How does a small protein hold on to a surface where greasy and polar groups lie side by side? The site in question offered methionines, leucines and aromatic rings, interspersed with glutamines and an arginine. Covering the oily groups can pay, but any polar group buried along with them needs a partner to replace the water it loses.

The target was a DUF3261 domain-containing protein from Pseudoxanthomonas, possibly just one domain of it, and the binder was a nanobody. Every structure and binding outcome here came from computation, and none was measured.

The target sequence: MHRTCLPLLTCLLLSACQGASDPPSRPAGAAAAAAPTPAQRVTASMQAFQDARSFHAQMTLEGAHQSTTVLDFVAPDRYRVQMPIGTQVIIGNVLYLQSQGRTRKMPLPEGAVAQWRDPMRLQAGQANLQVSAQGRTVVEGIQAEQFLVRNGAGQQPVQFLYWIGPDGLPLQLRHQGVSQGQPYTMTVRYSRFNDPAIVIDTPIASE

The starting nanobody: QVQLQESGGGLVQPGGSLRLSCAASGTFFSMYRTGWYRQAPGKERELVASIGFLGIIKYAESVEGRFTISRDNVKNTLYLQMNSLKPEDTAMYYCRDGLFGSWGQGTQVTVSS

Predicted complex (target, then binder):
Amino acid sequence: MHRTCLPLLTCLLLSACQGASDPPSRPAGAAAAAAPTPAQRVTASMQAFQDARSFHAQMTLEGAHQSTTVLDFVAPDRYRVQMPIGTQVIIGNVLYLQSQGRTRKMPLPEGAVAQWRDPMRLQAGQANLQVSAQGRTVVEGIQAEQFLVRNGAGQQPVQFLYWIGPDGLPLQLRHQGVSQGQPYTMTVRYSRFNDPAIVIDTPIASE
Amino acid sequence: QVQLQESGGGLVQPGGSLRLSCAASGTFFSMYRTGWYRQAPGKERELVASIGFLGIIKYAESVEGRFTISRDNVKNTLYLQMNSLKPEDTAMYYCRDGLFGSWGQGTQVTVSS
Repeated sequence: MHRTCLPLLTCLLLSACQGASDPPSRPAGAAAAAAPTPAQRVTASMQAFQDARSFHAQMTLEGAHQSTTVLDFVAPDRYRVQMPIGTQVIIGNVLYLQSQGRTRKMPLPEGAVAQWRDPMRLQAGQANLQVSAQGRTVVEGIQAEQFLVRNGAGQQPVQFLYWIGPDGLPLQLRHQGVSQGQPYTMTVRYSRFNDPAIVIDTPIASE
Repeated sequence: QVQLQESGGGLVQPGGSLRLSCAASGTFFSMYRTGWYRQAPGKERELVASIGFLGIIKYAESVEGRFTISRDNVKNTLYLQMNSLKPEDTAMYYCRDGLFGSWGQGTQVTVSS
């Protein structure tokens, strides 16, 4: 712009010059946005999770018995689940059960896997979440924010730990339970969000 | 492939208690929403209680406060603690697998004086 302070006799291009404007001031009455509550932060993180195009999850049950389940997801409706009892591929409403070199094709009940993308039941009906922020932590080298989440409407509430990563997506969920008086821990670890290398092909059903 | 075995039903007086169990094999209750349903004679099967992936519970209004669902993820077993039983709770009770939608054979609960 040609607004220069080069007066011949005066520095009176001061309207151009001190282009040193005062620091920007906010209009009177503009409200600063309130910081989100812990519950709003967890809800927003779960909504971002539901919008992810793909992810990998590892679920580990630890205690007197130990097991691991692996889940891959590709939007809108492709899942691969590796469980101790075998591998399942789910595409839409179709289950492909892969066992012993054979693939059986069968219908999947409606809603059978819905909570894998909506574990807090936000889309199915707003959960009444009570959330406490527990501070920052590091999960396998990734900075995260840790939350204690309680969910229960007039019943014994269920509680679990939830870790949000720097991109707002979940890194980890953890739930504790008791079996025959002995504690166990169930941990879900998420990774590889929107990774195009995650591919779930439709299996070829065998006779 | 999925096997579901309900137990714990029986005859009880109004105000009594029963505890139902459902042992499962061929599926993992921890991964799927699963629950208890009931069917009274001449009526449709209805949800009583369900428990989800992270342990989030839903109850039918008619049983809330009296029934408690729980799950043992190590034993792969689902429970229903029924307290303050009423004659209208008389039904066949079924557990349902969340992955395949399979039903057990059911266990009868009869509440009469």

Numbering runs sequentially along each chain and follows no antibody scheme. At the outset, the nanobody's CDR1 lay against the target's M83 and helical W116. In CDR2, F53 rested on the target's M59, Q115 and V188, and L54 on its P119, F160 and L173. F100 of CDR3 covered the target's L95 and M106, while framework residues 72 to 75 met its S179, Q180 and Y184. Each step altered the best design so far, which I'll call the baseline, and the changes always name nanobody residues.

The first step, G55V in CDR2, was predicted to boost binding. Glycine had only grazed the target's V158, whereas valine settled against both V158 and H175, presumably covering surface that had been left bare. Nearby, the backbone of the nanobody's I57 gained a hydrogen bond to the target's N151. V55 went into the baseline.

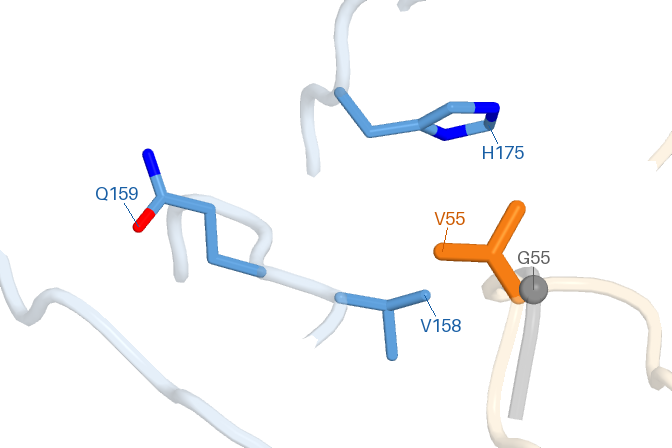
G55V beside the target's V158, Q159 and H175, with the old side chain in gray, the new one in orange and target residues in blue. Only one of the repeated predictions is pictured each time, with dashes for its possible hydrogen bonds; the discussion ignores those that don't recur across predictions.

Next came Y32T, L54V and G98F, one in each CDR, and together they brought a large predicted loss. Y32 had hydrogen-bonded to the target's Q88 and leaned on V113 and W116. L54 had sat among the target's P119, F160 and L173, and G98 had skimmed its A112. The variant could not be placed on the target with confidence, so there were no new contacts to read and no way to assign blame. The baseline stood.

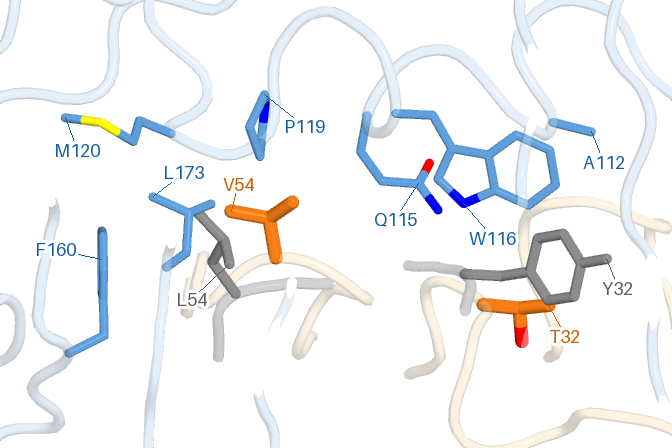
L54V and Y32T, with the variant laid onto the earlier pose near the target's W116, P119, F160 and L173.

With F28L in CDR1 and L99F in CDR3, predicted binding was stronger. Position 28 gave up its hold on the target's M83 and I85 and merely brushed T69. Position 99, which had rested on the target's L108, now spread its ring over I90, L95 and V113 as well. That wider nonpolar contact may have helped, though the two changes could not be separated. Both were kept, despite the loss of hydrogen bonds to the target's Q88 and N151.

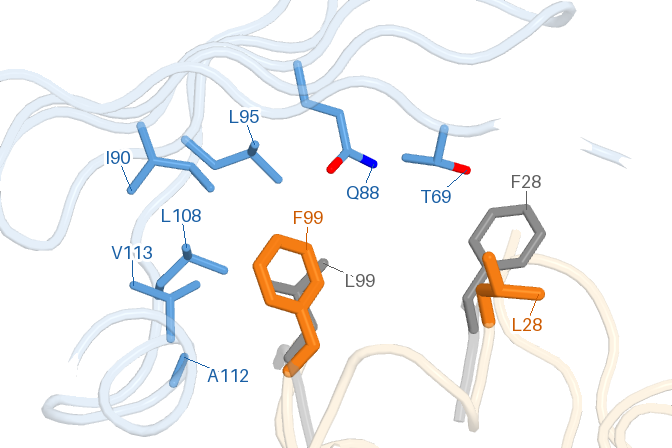
L99F and F28L with the target's T69, I90, L95, L108 and V113.

The pair Y32S and G52N was expected to help. In CDR1, tyrosine had lain on the target's W116 with a backbone hydrogen bond to Q115, and serine hardly reached Q115 at all. In CDR2, asparagine went beyond glycine's faint contact, hydrogen-bonding to the target's Q115 and the backbone of P119. An amide is well suited to such polar partners, though the gain belonged to the pair. The bond to the target's N151 also returned, and both changes were carried forward.

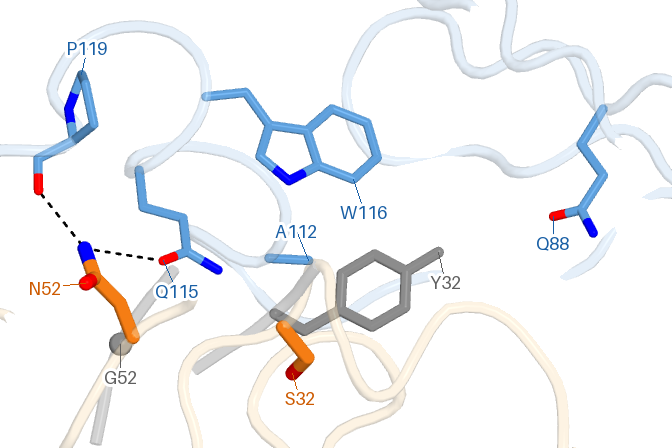
Y32S and G52N near the target's Q115, W116 and P119.

Trying L28F with K58S left predicted binding about the same. Leucine by now rested on the target's M83, and the restored ring added V81, Q88 and W116. Serine removed a positive charge from beside the target's R121, making only glancing contact there and with Q126. More packing and less repulsion both sound attractive, and the contacts did not explain the lack of a gain. Neither change was kept.

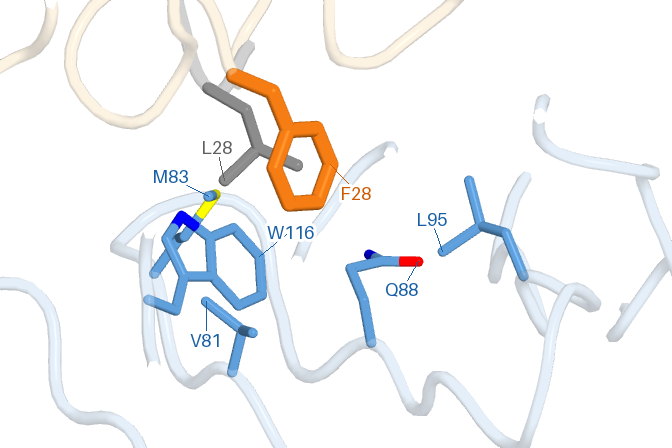
L28F among the target's V81, M83, Q88 and W116.

A predicted gain followed from T34M, L54I and I57T. Position 34 had no consistent contact with the target before or after. Isoleucine at 54 met the same target residues as leucine: P119, F160 and L173. Threonine at 57 kept the contact with the target's V158 and the backbone bond to N151, but lost the one to Q126. The nanobody's F53 newly reached the target's W116, so a subtle resettling of the loop was possible, but no clear cause emerged. All three joined the baseline.

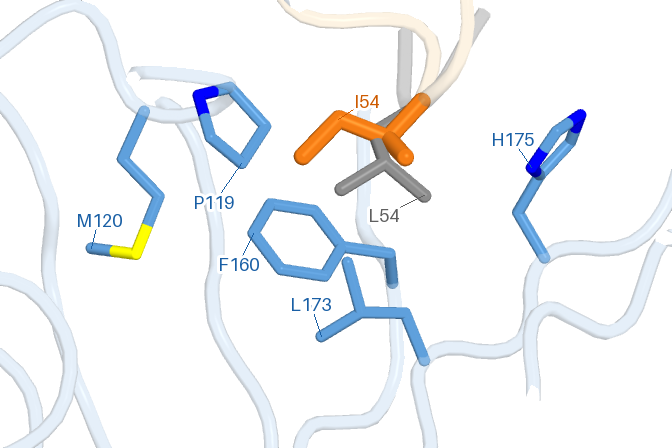
L54I against the target's P119, F160 and L173.

On its own, N52D made no appreciable difference to predicted binding. Asparagine's hydrogen bond to the target's P119 backbone gave way to contact with Q115 and a salt bridge to R121. The nanobody's S50 also bonded to that arginine, and its K58 no longer sat close to it. Burying a charge costs hydration, so this may simply have been an even trade. N52 stayed.

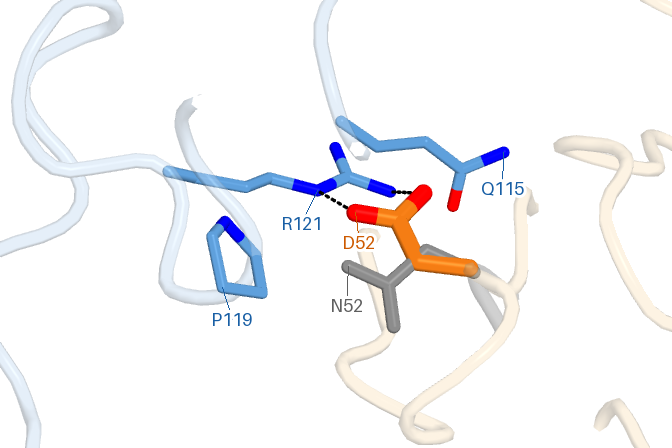
N52D with the target's Q115, P119 and R121.

The combination of L28M, S32K and R96W was likewise predicted to be neutral. Methionine covered the target's M83 and W116 just as leucine had, and lysine, like serine, only skimmed Q115. In CDR3, arginine had grazed the target's P109, while tryptophan found no lasting partner. The larger side chains apparently had little new to hold, and the baseline was unchanged.

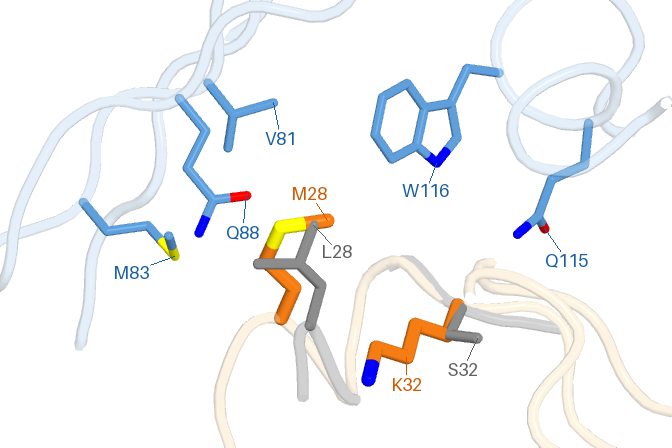
L28M and S32K near the target's M83, Q115 and W116.

Then the single reversion F99L left predicted binding essentially level. Phenylalanine had touched the target's I90, L108, A112, V113 and W116, and leucine retained just A112 and W116. So in this background the ring was dispensable, a caution against crediting it with the earlier gain or equating more contacts with a better design. F99 remained in place.

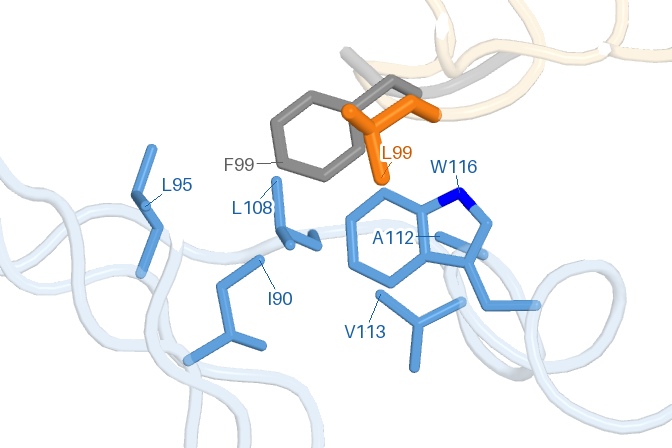
F99L beside the target's I90, L108, A112, V113 and W116.

Together, S32P and I56K were predicted to diminish binding sharply. Serine had lightly touched the target's Q115, and isoleucine had lain against R121 and F160; neither replacement held a steady contact. The whole pose shifted, and CDR1 lost its contacts with the target's M83 and T69 and a backbone bond to W116. Lysine may have been repelled by the arginine, and proline may have constrained the loop. Both were discarded.

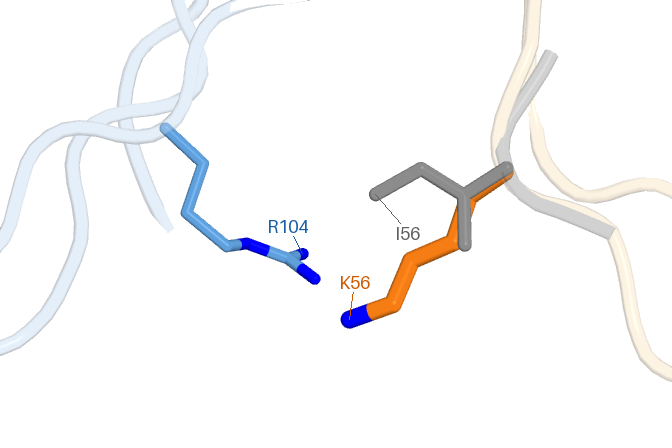
I56K, with the old binder laid onto the new pose and the target's R104 drawn.

The set M31H, F53T and I56Y was expected to hurt a great deal. Histidine preserved methionine's contacts with the target's T69, Q115 and W116, adding M59 and a hydrogen bond to T69. Tyrosine at 56 stayed on the target's R121 but exchanged F160 for N151. Threonine at 53 offered only a hydrogen bond to Q115, where phenylalanine had spanned the target's M59, Q115, W116, P119 and V188. Vacating that largely greasy patch was a plausible cause, though not an isolated one. The baseline held.

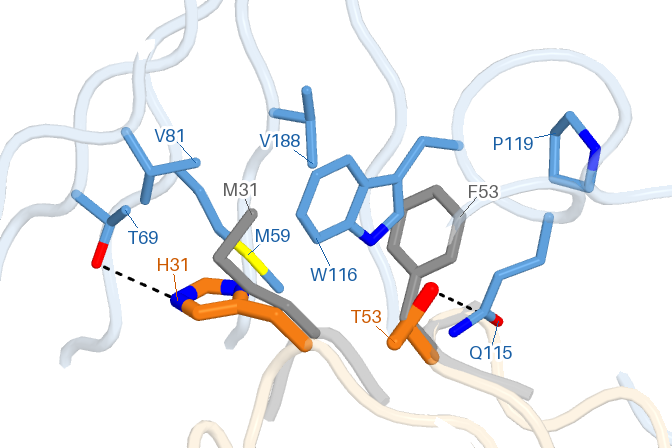
M31H and F53T among the target's M59, T69, Q115, W116, P119 and V188.

With L28M and G98M, predicted binding hardly moved. Position 28 again lay on the target's M83 and W116. Methionine at 98 came no closer to engaging the target's P109 and A112 than glycine had, so its added length seemed to go unused. Neither was adopted.

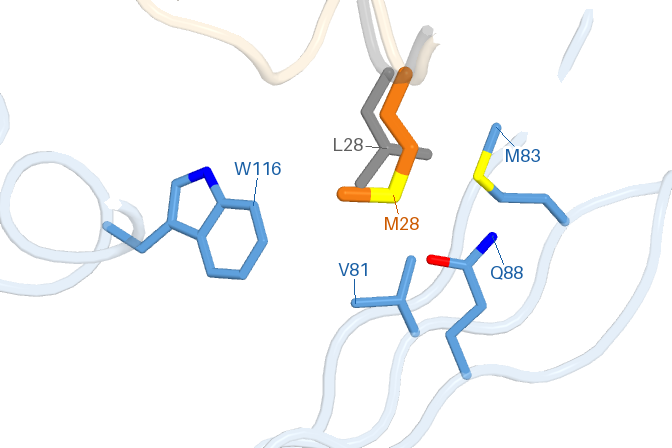
L28M next to the target's M83 and W116.

For S32G, I54F and G98D, predicted binding was much weaker. Position 32 still only brushed the target's Q115, and aspartate at 98 added a faint touch of Q115 to those with P109 and A112, without a charge partner. Phenylalanine at 54 kept the target's P119 and L173 but swapped F160 for V188, while the neighboring F53 came off W116 and P119. The new ring may have crowded its neighbor, although the other changes could have contributed. All were dropped.

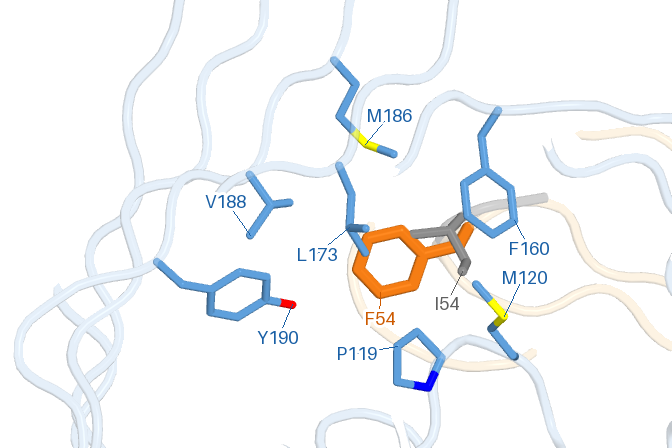
I54F with the target's P119, F160, L173 and V188.

The trio S32P, N52G and I56T gave a predicted loss. Proline, like serine, grazed the target's Q115. Glycine surrendered the hydrogen bond to the target's P119 backbone, and threonine at 56 took it up, touching M120, R121 and Q126 but leaving F160. CDR1 again lost M83, T69 and its backbone bond to W116 on the target. Both variants with P32 shared that pattern, but both also replaced I56, so the cause stayed open. The baseline was retained.

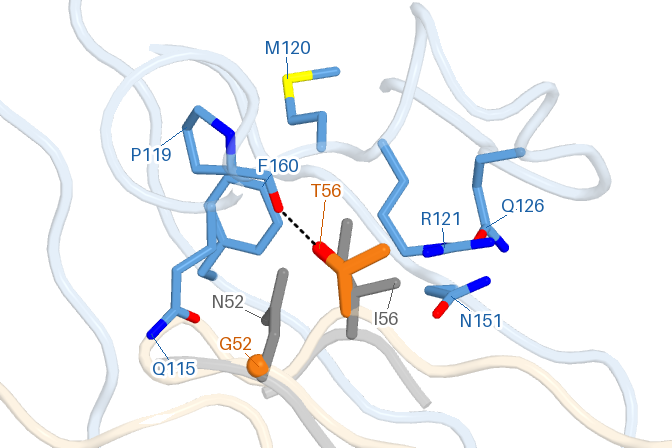
I56T and N52G near the target's Q115, P119, M120, R121 and F160.

Making I54S and K58R was predicted neither to help nor to hurt noticeably. Serine lost the target's F160 but stayed against P119 and L173 and hydrogen-bonded to the P119 backbone, perhaps compensating for its smaller surface. Arginine at 58 came to rest on the target's R121, with the like charges still close. These changes were not taken up.

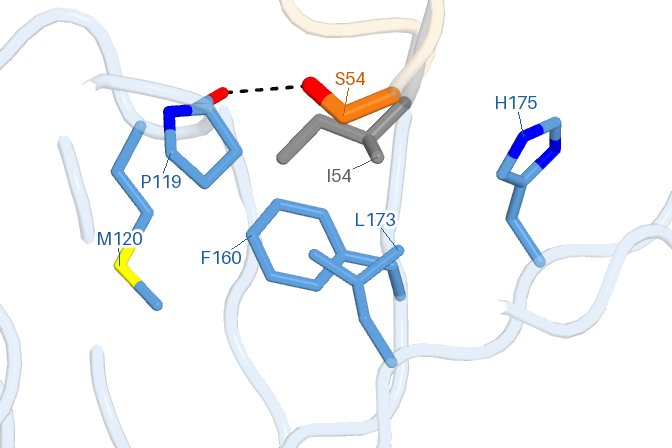
I54S beside the target's P119, F160 and L173.

With I54V and F99Y, predicted binding was again comparable to the baseline. Valine preserved isoleucine's contacts with the target's P119, F160 and L173, suggesting that V54 alone had not caused the early collapse. Tyrosine kept most of phenylalanine's contacts, traded the target's A112 for L95, and hydrogen-bonded to Q88, perhaps only repaying the cost of burying its hydroxyl. Neither was kept.

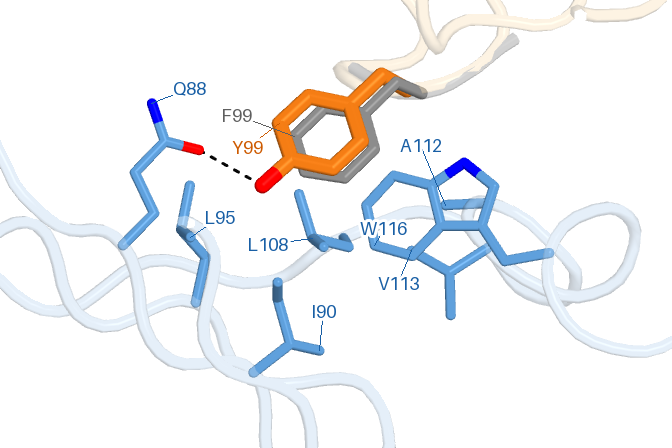
F99Y among the target's Q88, I90, L95, L108, V113 and W116.

The best design was therefore the one from the sixth step, carrying F28L, Y32S, T34M, G52N, L54I, G55V, I57T and L99F. Its predicted binding was much stronger than that of the start, and its interface was modelled with confidence.

The final nanobody: QVQLQESGGGLVQPGGSLRLSCAASGTLFSMSRMGWYRQAPGKERELVASINFIVITKYAESVEGRFTISRDNVKNTLYLQMNSLKPEDTAMYYCRDGFFGSWGQGTQVTVSS

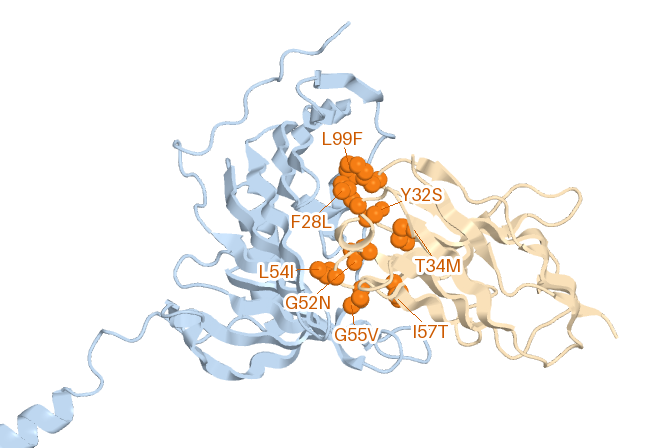
The whole final complex, with the target in pale blue, the nanobody in pale orange and the side chains that differ from the start as orange spheres.

So what did this target want? The predictions favored a largely nonpolar CDR2: an aromatic F53 over the target's M59, W116, P119 and V188, I56 against its R121 and F160, and V55 by its H175, the only gain traced to a single change. Beside them, position 52 accepted asparagine or aspartate facing polar partners, and position 54 accepted small or aliphatic side chains.

Around that core, the favored design had M31 bonding through its backbone to the target's Q115 and W116, and T57 doing the same to N151. Hydrophobic side chains at 28, 99 and 100 covered the target's M83, I90 and M106 respectively, with latitude at 28 and 99. Framework residues 71 to 75 lay along the target's S179, Q180 and Y184, though they were never varied.

The predictions counseled against replacing F53 or I56, and against proline at 32, an aromatic ring at 54, or phenylalanine or aspartate at 98, with the caveat that each was tried only alongside other changes. Easing the charge clash with the target's R121 brought no predicted gain.